# A minibinder interface on adenosylcobinamide kinase

The starting design was a helical minibinder of 76 residues set against bacterial adenosylcobinamide kinase. All structures and outcomes here were computed, and none has been checked by experiment.

Target sequence: MGKITFILGGARSGKSQYALSLARESGAGKVLFIATASAGDREMRLRIARHKRSRPRGWRTIEEPRSLIRALKRAPRNTQLVIVDCLTLLITNLMLEGHSDSFIEKEVKSGFKLLKEIGCDSIVVSNEVGLGIVPENNLARRFRDTAGRINQAAARMSNEAYLMFAGLSIKMKGEK

Starting binder sequence: GELTKIQKKVLKVIKKIAKLLAKLNVIDEDDFNVEEAIYAIRKMDEKSLKEALKQMKKFEKYLEKVAKDKDDDDDN

The two are predicted to dock like this:
């Protein structure tokens, strides 16, 4: 069974950098990086391109905004580590396409089940749902509530979980 | 090695966050390891600890609200 490490943090928490450091420490040479940002997001496209230019040889990037399962089925046979960046954008993408909360929750839980079965370790990055401006619309409130529930479920389904605050990485869950 | 004042403040908030996550059934009571948290804190400089404390207090307030709403709406 593959070990799942869940990393939760806000903007500028260092969560993506910490995920990369864990990947380097693992010694995995063949890494599957699953990018969940939409290709239509110009800012995110630039960040993905920069990431692709700087990453080690042997890493492969799959851009998959809607289906963790589909991305995992495309994994090369010799994949030693999977990185999912990030779960929160996946949730947002599915909401914007009109999917129900129950469908989204099921898709994430099924994806985690497959991560356990794929035969290598994985690192899943997600954003904390913070206390922002009081939502003026139902979509923002729905996202906060659903993402919060899904982040809780993801942590429960993971073997290790870290909270990130300004570079401080706190392990909240970690059986061997 | 005695923790500094800022390190003690950070540890206190981490412990509160862990208790809230346990109350929300996100982690088991035994999952959190205080000694590992102290080790992580000792590796951070004071400037970074002050920044982390600010972010942690915001997250703590969020978790407190979530936990309070769960108690008020206890339906399971």
């Amino acid at each position: 069974m593959g070990k799942i490490t869940f990393i939760l943090g806000g903007a500028r928490s260092g969560k993506s950098q910490y995920a990369l450091s864990l990947a380097r420490e693992s010694g995995a040479g063949k890494v599957l990086f699953i990018a969940t940002a939409s290709a239509g997001d110009r800012e995110m496209r630039l960040r993905i391109a920069r990431h692709k230019r700087s990453r080690p040889r042997g890493w492969r990037t799959i851009e998959e905004p809607r289906s963790l399962i589909r991305a995992l089925k495309r994994a090369p046979r010799n994949t030693q580590l999977v990185i999912v960046d990030c779960l929160t954008l996946l949730i947002t993408n599915l909401m914007l396409e009109g999917h129900s909360d129950s469908f989204i929750e099921k898709e994430v839980k099924s994806g985690f089940k497959l991560l356990k079965e794929i035969g290598c370790d994985s690192i899943v990055v997600s954003n904390e749902v913070g206390l922002g401006i009081v939502p003026e619309n139902n979509l923002a409130r729905r996202f906060r509530d659903t993402a919060g529930r899904i982040n809780q479920a993801a942590a429960r389904m993971s073997n290790e979980a870290y909270l990130m605050f300004a570079g401080l990485s706190i392990k909240m869950k970690g059986e061997k | 090695g005695e923790l500094t004042k800022i390190q003690k403040k950070v540890l206190k908030v981490i412990k509160k966050i862990a208790k809230l996550l346990a109350k929300l059934n996100v982690i088991d009571e035994d999952d959190f390891n205080v000694e590992e948290a102290i080790y992580a804190i000792r590796k951070m400089d004071e400037k970074s600890l002050k920044e982390a404390l600010k972010q942690m207090k915001k997250f703590e307030k969020y978790l407190e609200k979530v936990a309070k709403d769960k108690d008020d709406d206890d339906d399971n």

The binder lay across target strands rich in hydrophobic residues. From helix 1, I14 rested on target I170, while I17 and L21 joined the loop residue F32 around target M172. From helix 3, A52, Q55, M56 and F59 gathered around target F165, and Y62 reached target V129. Each variant was compared with its parent, the best design up to that point. Changes always refer to binder residues.

## Helix 3 and the contacts around target M172

The A40L+F59L+Y62F variant was predicted to be a far worse binder than the parent. In helix 3, L59 kept target E128 and F165 but traded L163 for L131, suggesting that leucine filled this site less well than a ring. F62 added target G130 and R144, while position 40 in helix 2 remained marginal. Elsewhere, binder I17 lost target M172 and binder A52 lost target L168.

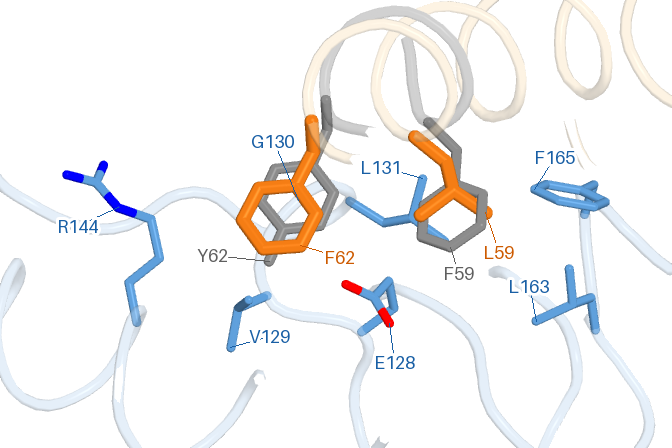
F59L and Y62F near target E128, L163 and F165, with old side chains in gray, new ones in orange and target residues in blue. In every panel, a dashed line is a polar contact in that particular model; the text follows the consensus of the predictions, so the two can differ.

After A18E+L24A+D31L, the predicted affinity was much lower. The helix 1 positions 18 and 24 had only grazed the target, whereas the loop residue D31 had lain against target K173, a contact that leucine lost. Binder I17, L21 and F32 all came away from target M172. Placing the charged E18 beside this methionine may have disturbed the hydrophobic cluster.

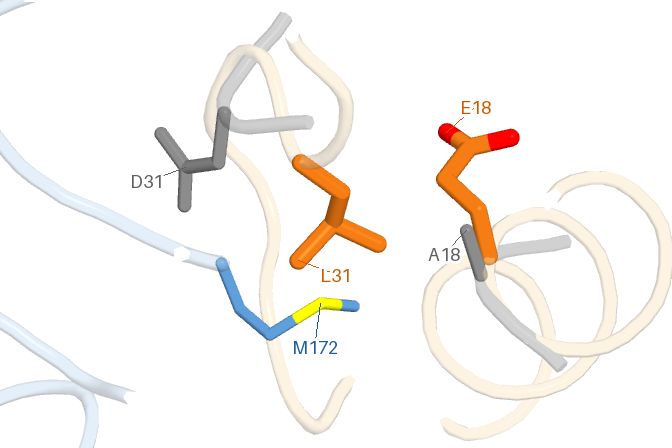
D31L and A18E near target M172, with the old binder laid onto the new pose.

Benchmarked against the parent, V34A+Y39K+F59Y ranked higher for predicted binding and became the new parent. Positions 34 and 39 in helix 2 had no lasting target contact before or after. Y59 preserved the ring's packing on target E128, L163 and F165, and binder I27 gained target K173. Tyrosine plausibly suited this partly polar site, although its contribution was not isolated.

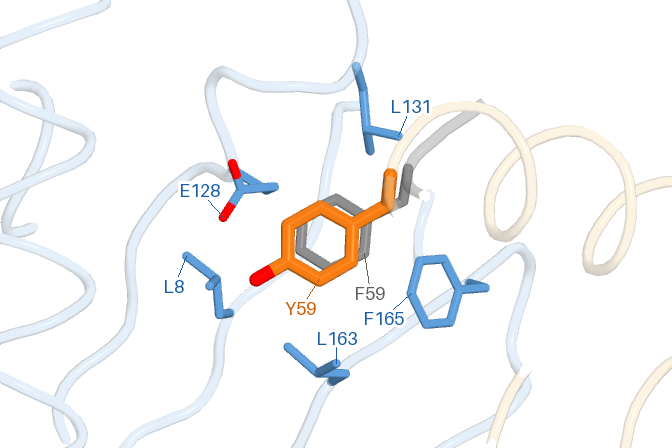
F59Y among target L8, E128, L131, L163 and F165.

## Helix 2 and the neighboring loop

With E36Q+A37M+A40V+K58E, the modelled binder appeared to bind far less tightly. The larger M37 and V40 reached target I170 and L168, respectively, while Q36 lost its faint contacts and position 58 in helix 3 stayed peripheral. However, binder I17 left target M172, and binder I27 and D31 left target K173. Added bulk on helix 2 may have displaced these contacts.

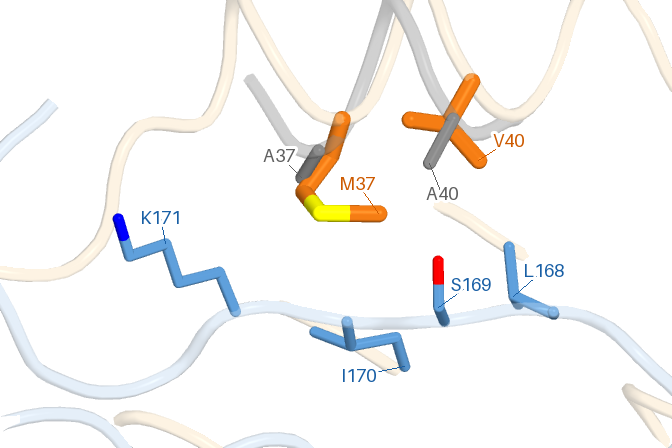
A37M and A40V beside target L168, S169, I170 and K171.

As for V26Q+F32Y+N33A+Q55I, the binder ended up with much worse predicted binding. In the loop, Q26 still met target Q152 and A33 gained target K176, but Y32 only brushed target M172. In helix 3, I55 kept target F165 but, lacking glutamine's amide, lost the hydrogen bond to the backbone of target A166. Either loss could have contributed.

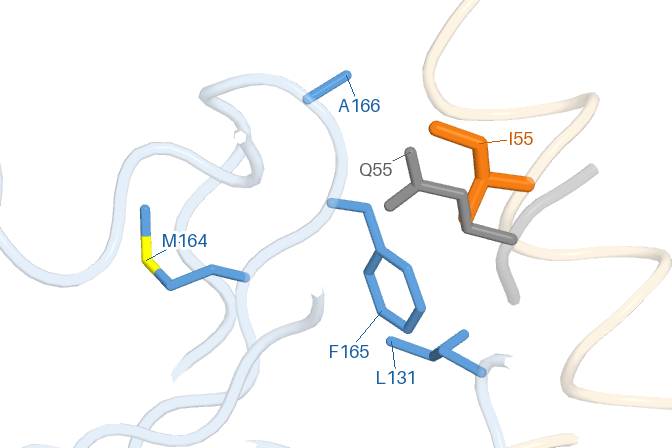
Q55I beside target L131, F165 and A166.

## The contacts around target I170 and E128

Following I14A+N25E+S48T+K65E, the target was predicted to be bound better than by the parent, and all these changes were carried forward. The smaller A14 still touched target I170, which binder M56 now also reached. E25 made a backbone hydrogen bond to target R156, T48 stayed marginal near target A166, and E65 came lightly against target R144. Binder Y59 gained a hydrogen bond to target E128, although M44 lost target G167. Trimming position 14 may have let the binder settle, and the glutamates may have complemented the arginines.

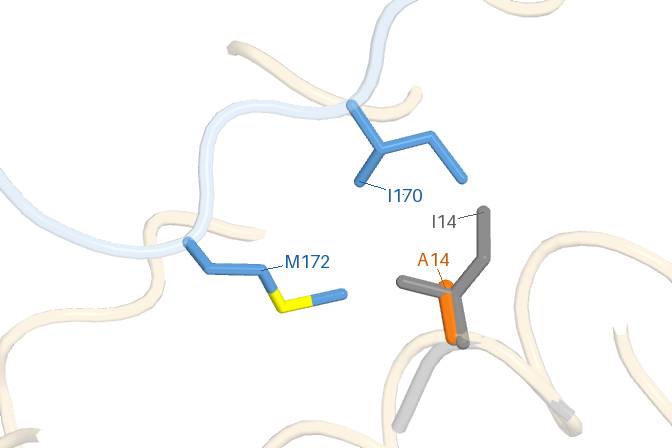
I14A beside target I170 and M172.

The A40E+I41A+Q55F+Y62E variant was a worse binder than the new parent in the prediction. E40 gained a hydrogen bond to target S169, but A41 largely gave up target L168, and F55 could not hydrogen-bond to the target A166 backbone. Y62 had by then rested on target G130 and R144. Its replacement brought a negative charge close to target E128, probably causing repulsion, and the bond from binder Y59 to that residue disappeared.

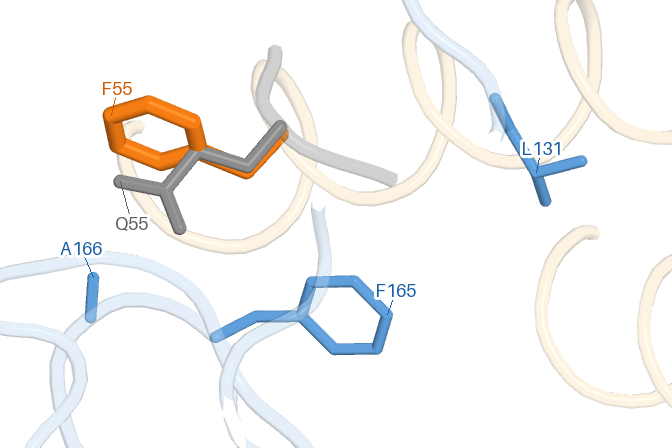
Q55F beside target L131, F165 and A166.

After I27A+E36D+I41V+Y59K, the computed affinity was far lower. The shortened A27 and V41 still met target K173 and L168, and position 36 remained marginal. K59 formed a salt bridge with target E128 but lost target L163, as leucine had at this position. Charge pairing apparently did not compensate for the missing ring and the smaller side chains elsewhere.

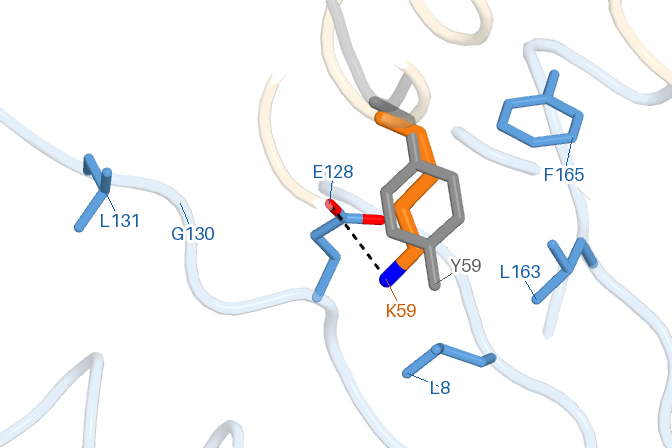
Y59K among target E128, L163 and F165.

## The contacts around target A166 and L168

Set against the parent, T48W+E51D+M56I ranked lower for predicted binding. Despite its size, W48 still only skimmed target A166, and the shorter D51 drew back from that residue. I56 kept target F165 but lost I170, suggesting that a β-branched side chain could not span them as methionine had.

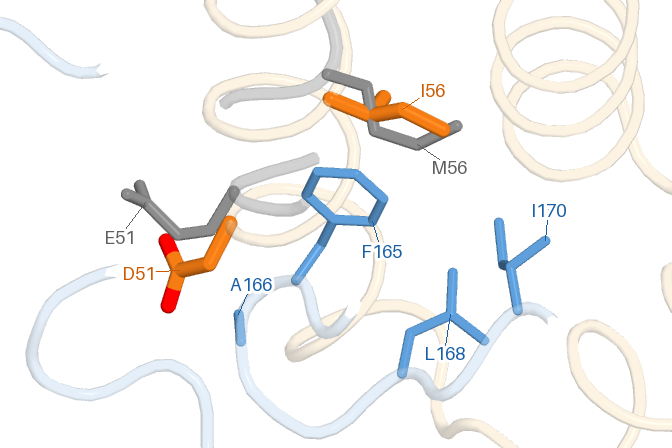
M56I and E51D near target F165, A166, L168 and I170.

With K16E+M44V+D69E, the modelled binder appeared to bind about as tightly, and the parent was retained. Position 16 in helix 1 and position 69 in helix 3 stayed clear of the target. In the loop after helix 2, V44 rested on target L168 as methionine had, consistent with some tolerance for a smaller hydrophobic residue there.

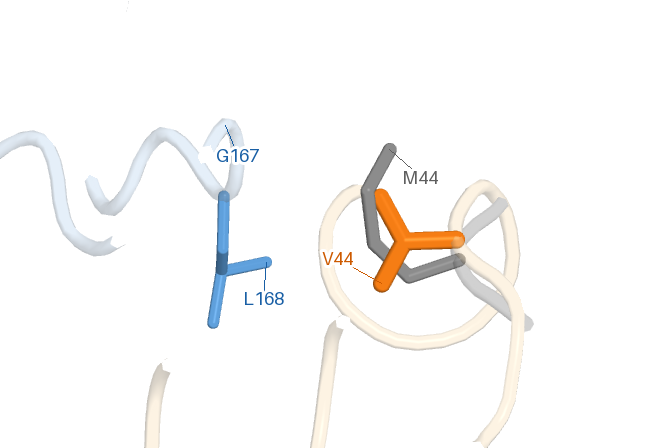
M44V beside target G167 and L168.

## The aromatic residues of helix 3

As for I27V+Y59F+Y62F, predicted binding ended up worse. V27 maintained the contact with target K173. F59 kept the ring's packing but, without a hydroxyl, lost the hydrogen bond to target E128. F62 stayed on target G130 but lost R144. Both hydroxyls may therefore have been useful in this parent.

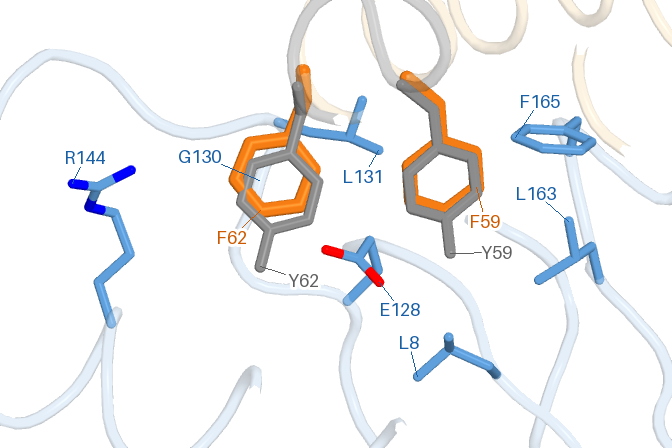
Y59F and Y62F near target E128, G130, R144 and F165.

Following M56L+Y59F+E65K, the target was expected to be bound less well than by the parent. L56 still bridged target F165 and I170, but F59 again lacked the bond to target E128. K65 lost the light contact with target R144, as might be expected of like charges. The recurring loss at position 59 supported a role for its hydroxyl without isolating it.

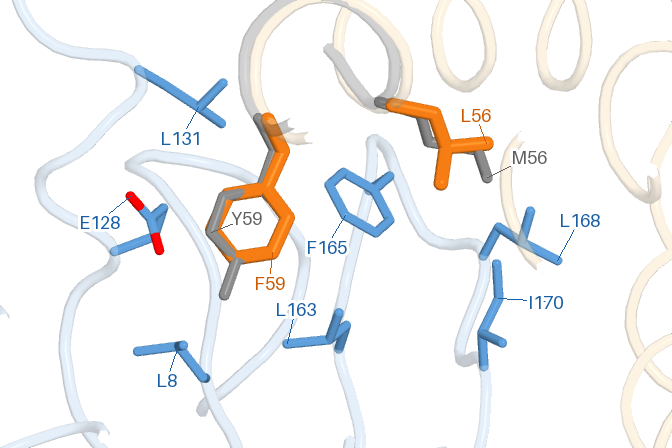
Y59F and M56L near target E128, L163, F165 and I170.

The I17F+M56V+Y59L+Y62I variant was predicted to be a far worse binder than the parent. It could not be placed reliably on the target, so its contacts offered no explanation. It had enlarged a residue lying on target M172, shortened the bridge between target F165 and I170, and removed both tyrosine rings, any of which could have impaired the fit.

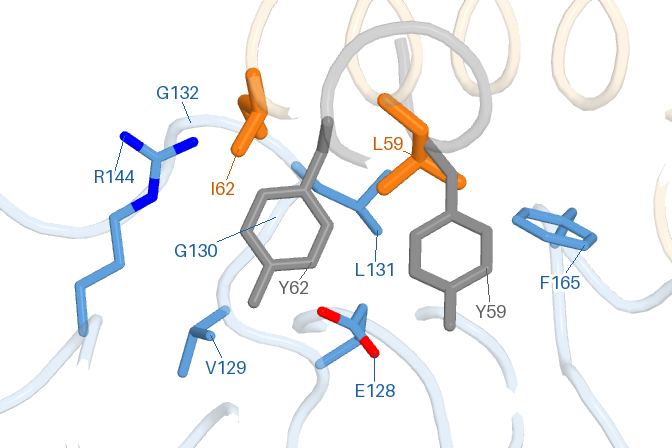
Y59L and Y62I near target E128, G130, R144 and F165, with the variant laid onto the parent's pose.

## The loop after helix 1 and its helical neighbors

After I17M+A18G+F32M+N33H, the predicted affinity was lower. M17 moved from target M172 to L163 and F165, and M32 lost steady contact with the target, leaving M172 less well covered. G18 and H33 only grazed target M172 and K171, respectively. Flexible methionines may have held this cluster less firmly, and glycine may have destabilized helix 1.

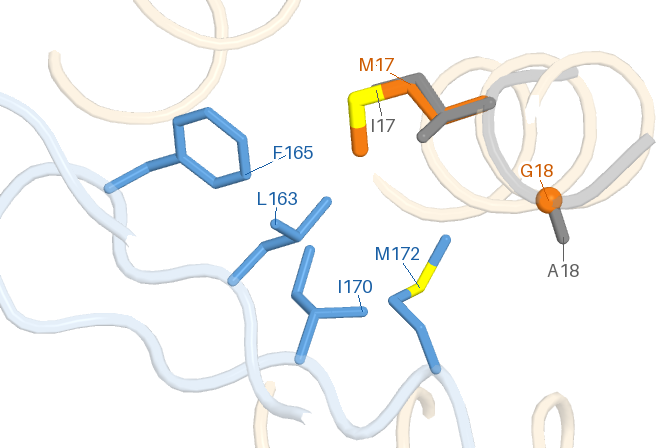
I17M and A18G near target L163, F165, I170 and M172.

Benchmarked against the parent, F32W+T48E+A52L+Y62F ranked far lower for predicted binding. No dependable binding arrangement emerged, leaving the cause uncertain. In the parent, F32 had lain against target M172 and A52 against target F165 and L168, so larger side chains at either position may have caused crowding.

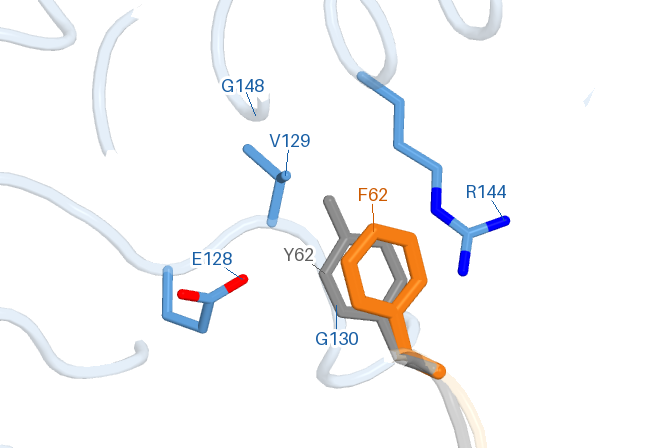
Y62F near target E128, G130 and R144, with the variant laid onto the parent's pose.

With V26I+A52L+Y59F+Y62F, the modelled binder appeared to bind much less tightly, and its placement was again uncertain. V26I enlarged the residue facing target Q152. Because Y59F and Y62F had earlier appeared together without the pose being lost, suspicion fell on A52L, shared with the preceding variant, although it was never tested alone.

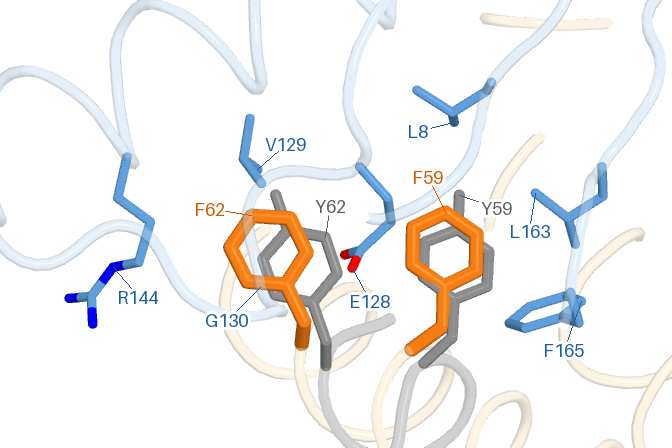
Y59F and Y62F near target E128, R144, L163 and F165.

## The interface as a whole

The best design combined V34A+Y39K+F59Y with I14A+N25E+S48T+K65E. It was predicted to bind far better than the starting design, with a confidently modelled interface.

Final binder sequence: GELTKIQKKVLKVAKKIAKLLAKLEVIDEDDFNAEEAIKAIRKMDEKTLKEALKQMKKYEKYLEEVAKDKDDDDDN

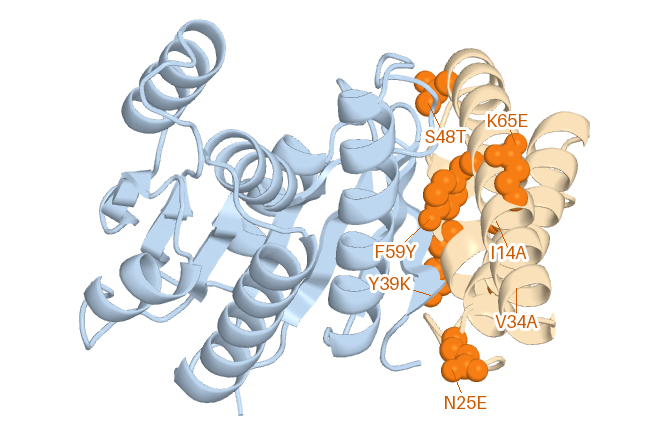
The final complex, with the target in pale blue, the binder in pale orange and side chains differing from the start as orange spheres.

The predictions favored close hydrophobic coverage of the target strands. Binder I17, L21 and F32 enclosed target M172, M56 bridged target F165 and I170, and I41 and M44 covered target L168, with valine apparently tolerated at 44. Alanine appeared to suit positions 14 and 52.

Around this core, the predictions favored side chains combining packing with polarity: Y59 against target L163 and F165 with a hydrogen bond to E128, Y62 against target G130 and R144, and Q55 bonded to the target A166 backbone. Binder V26 met target Q152, I27 and D31 met target K173, and the best design carried glutamates near target R156 and R144.

Since changes always came in groups, these preferences remained inferences. The predictions argued against removing the ring at 59 or the amide at 55, placing an acid at 62, adding bulk at 37, 40 or 52, and loosening the contacts around target M172.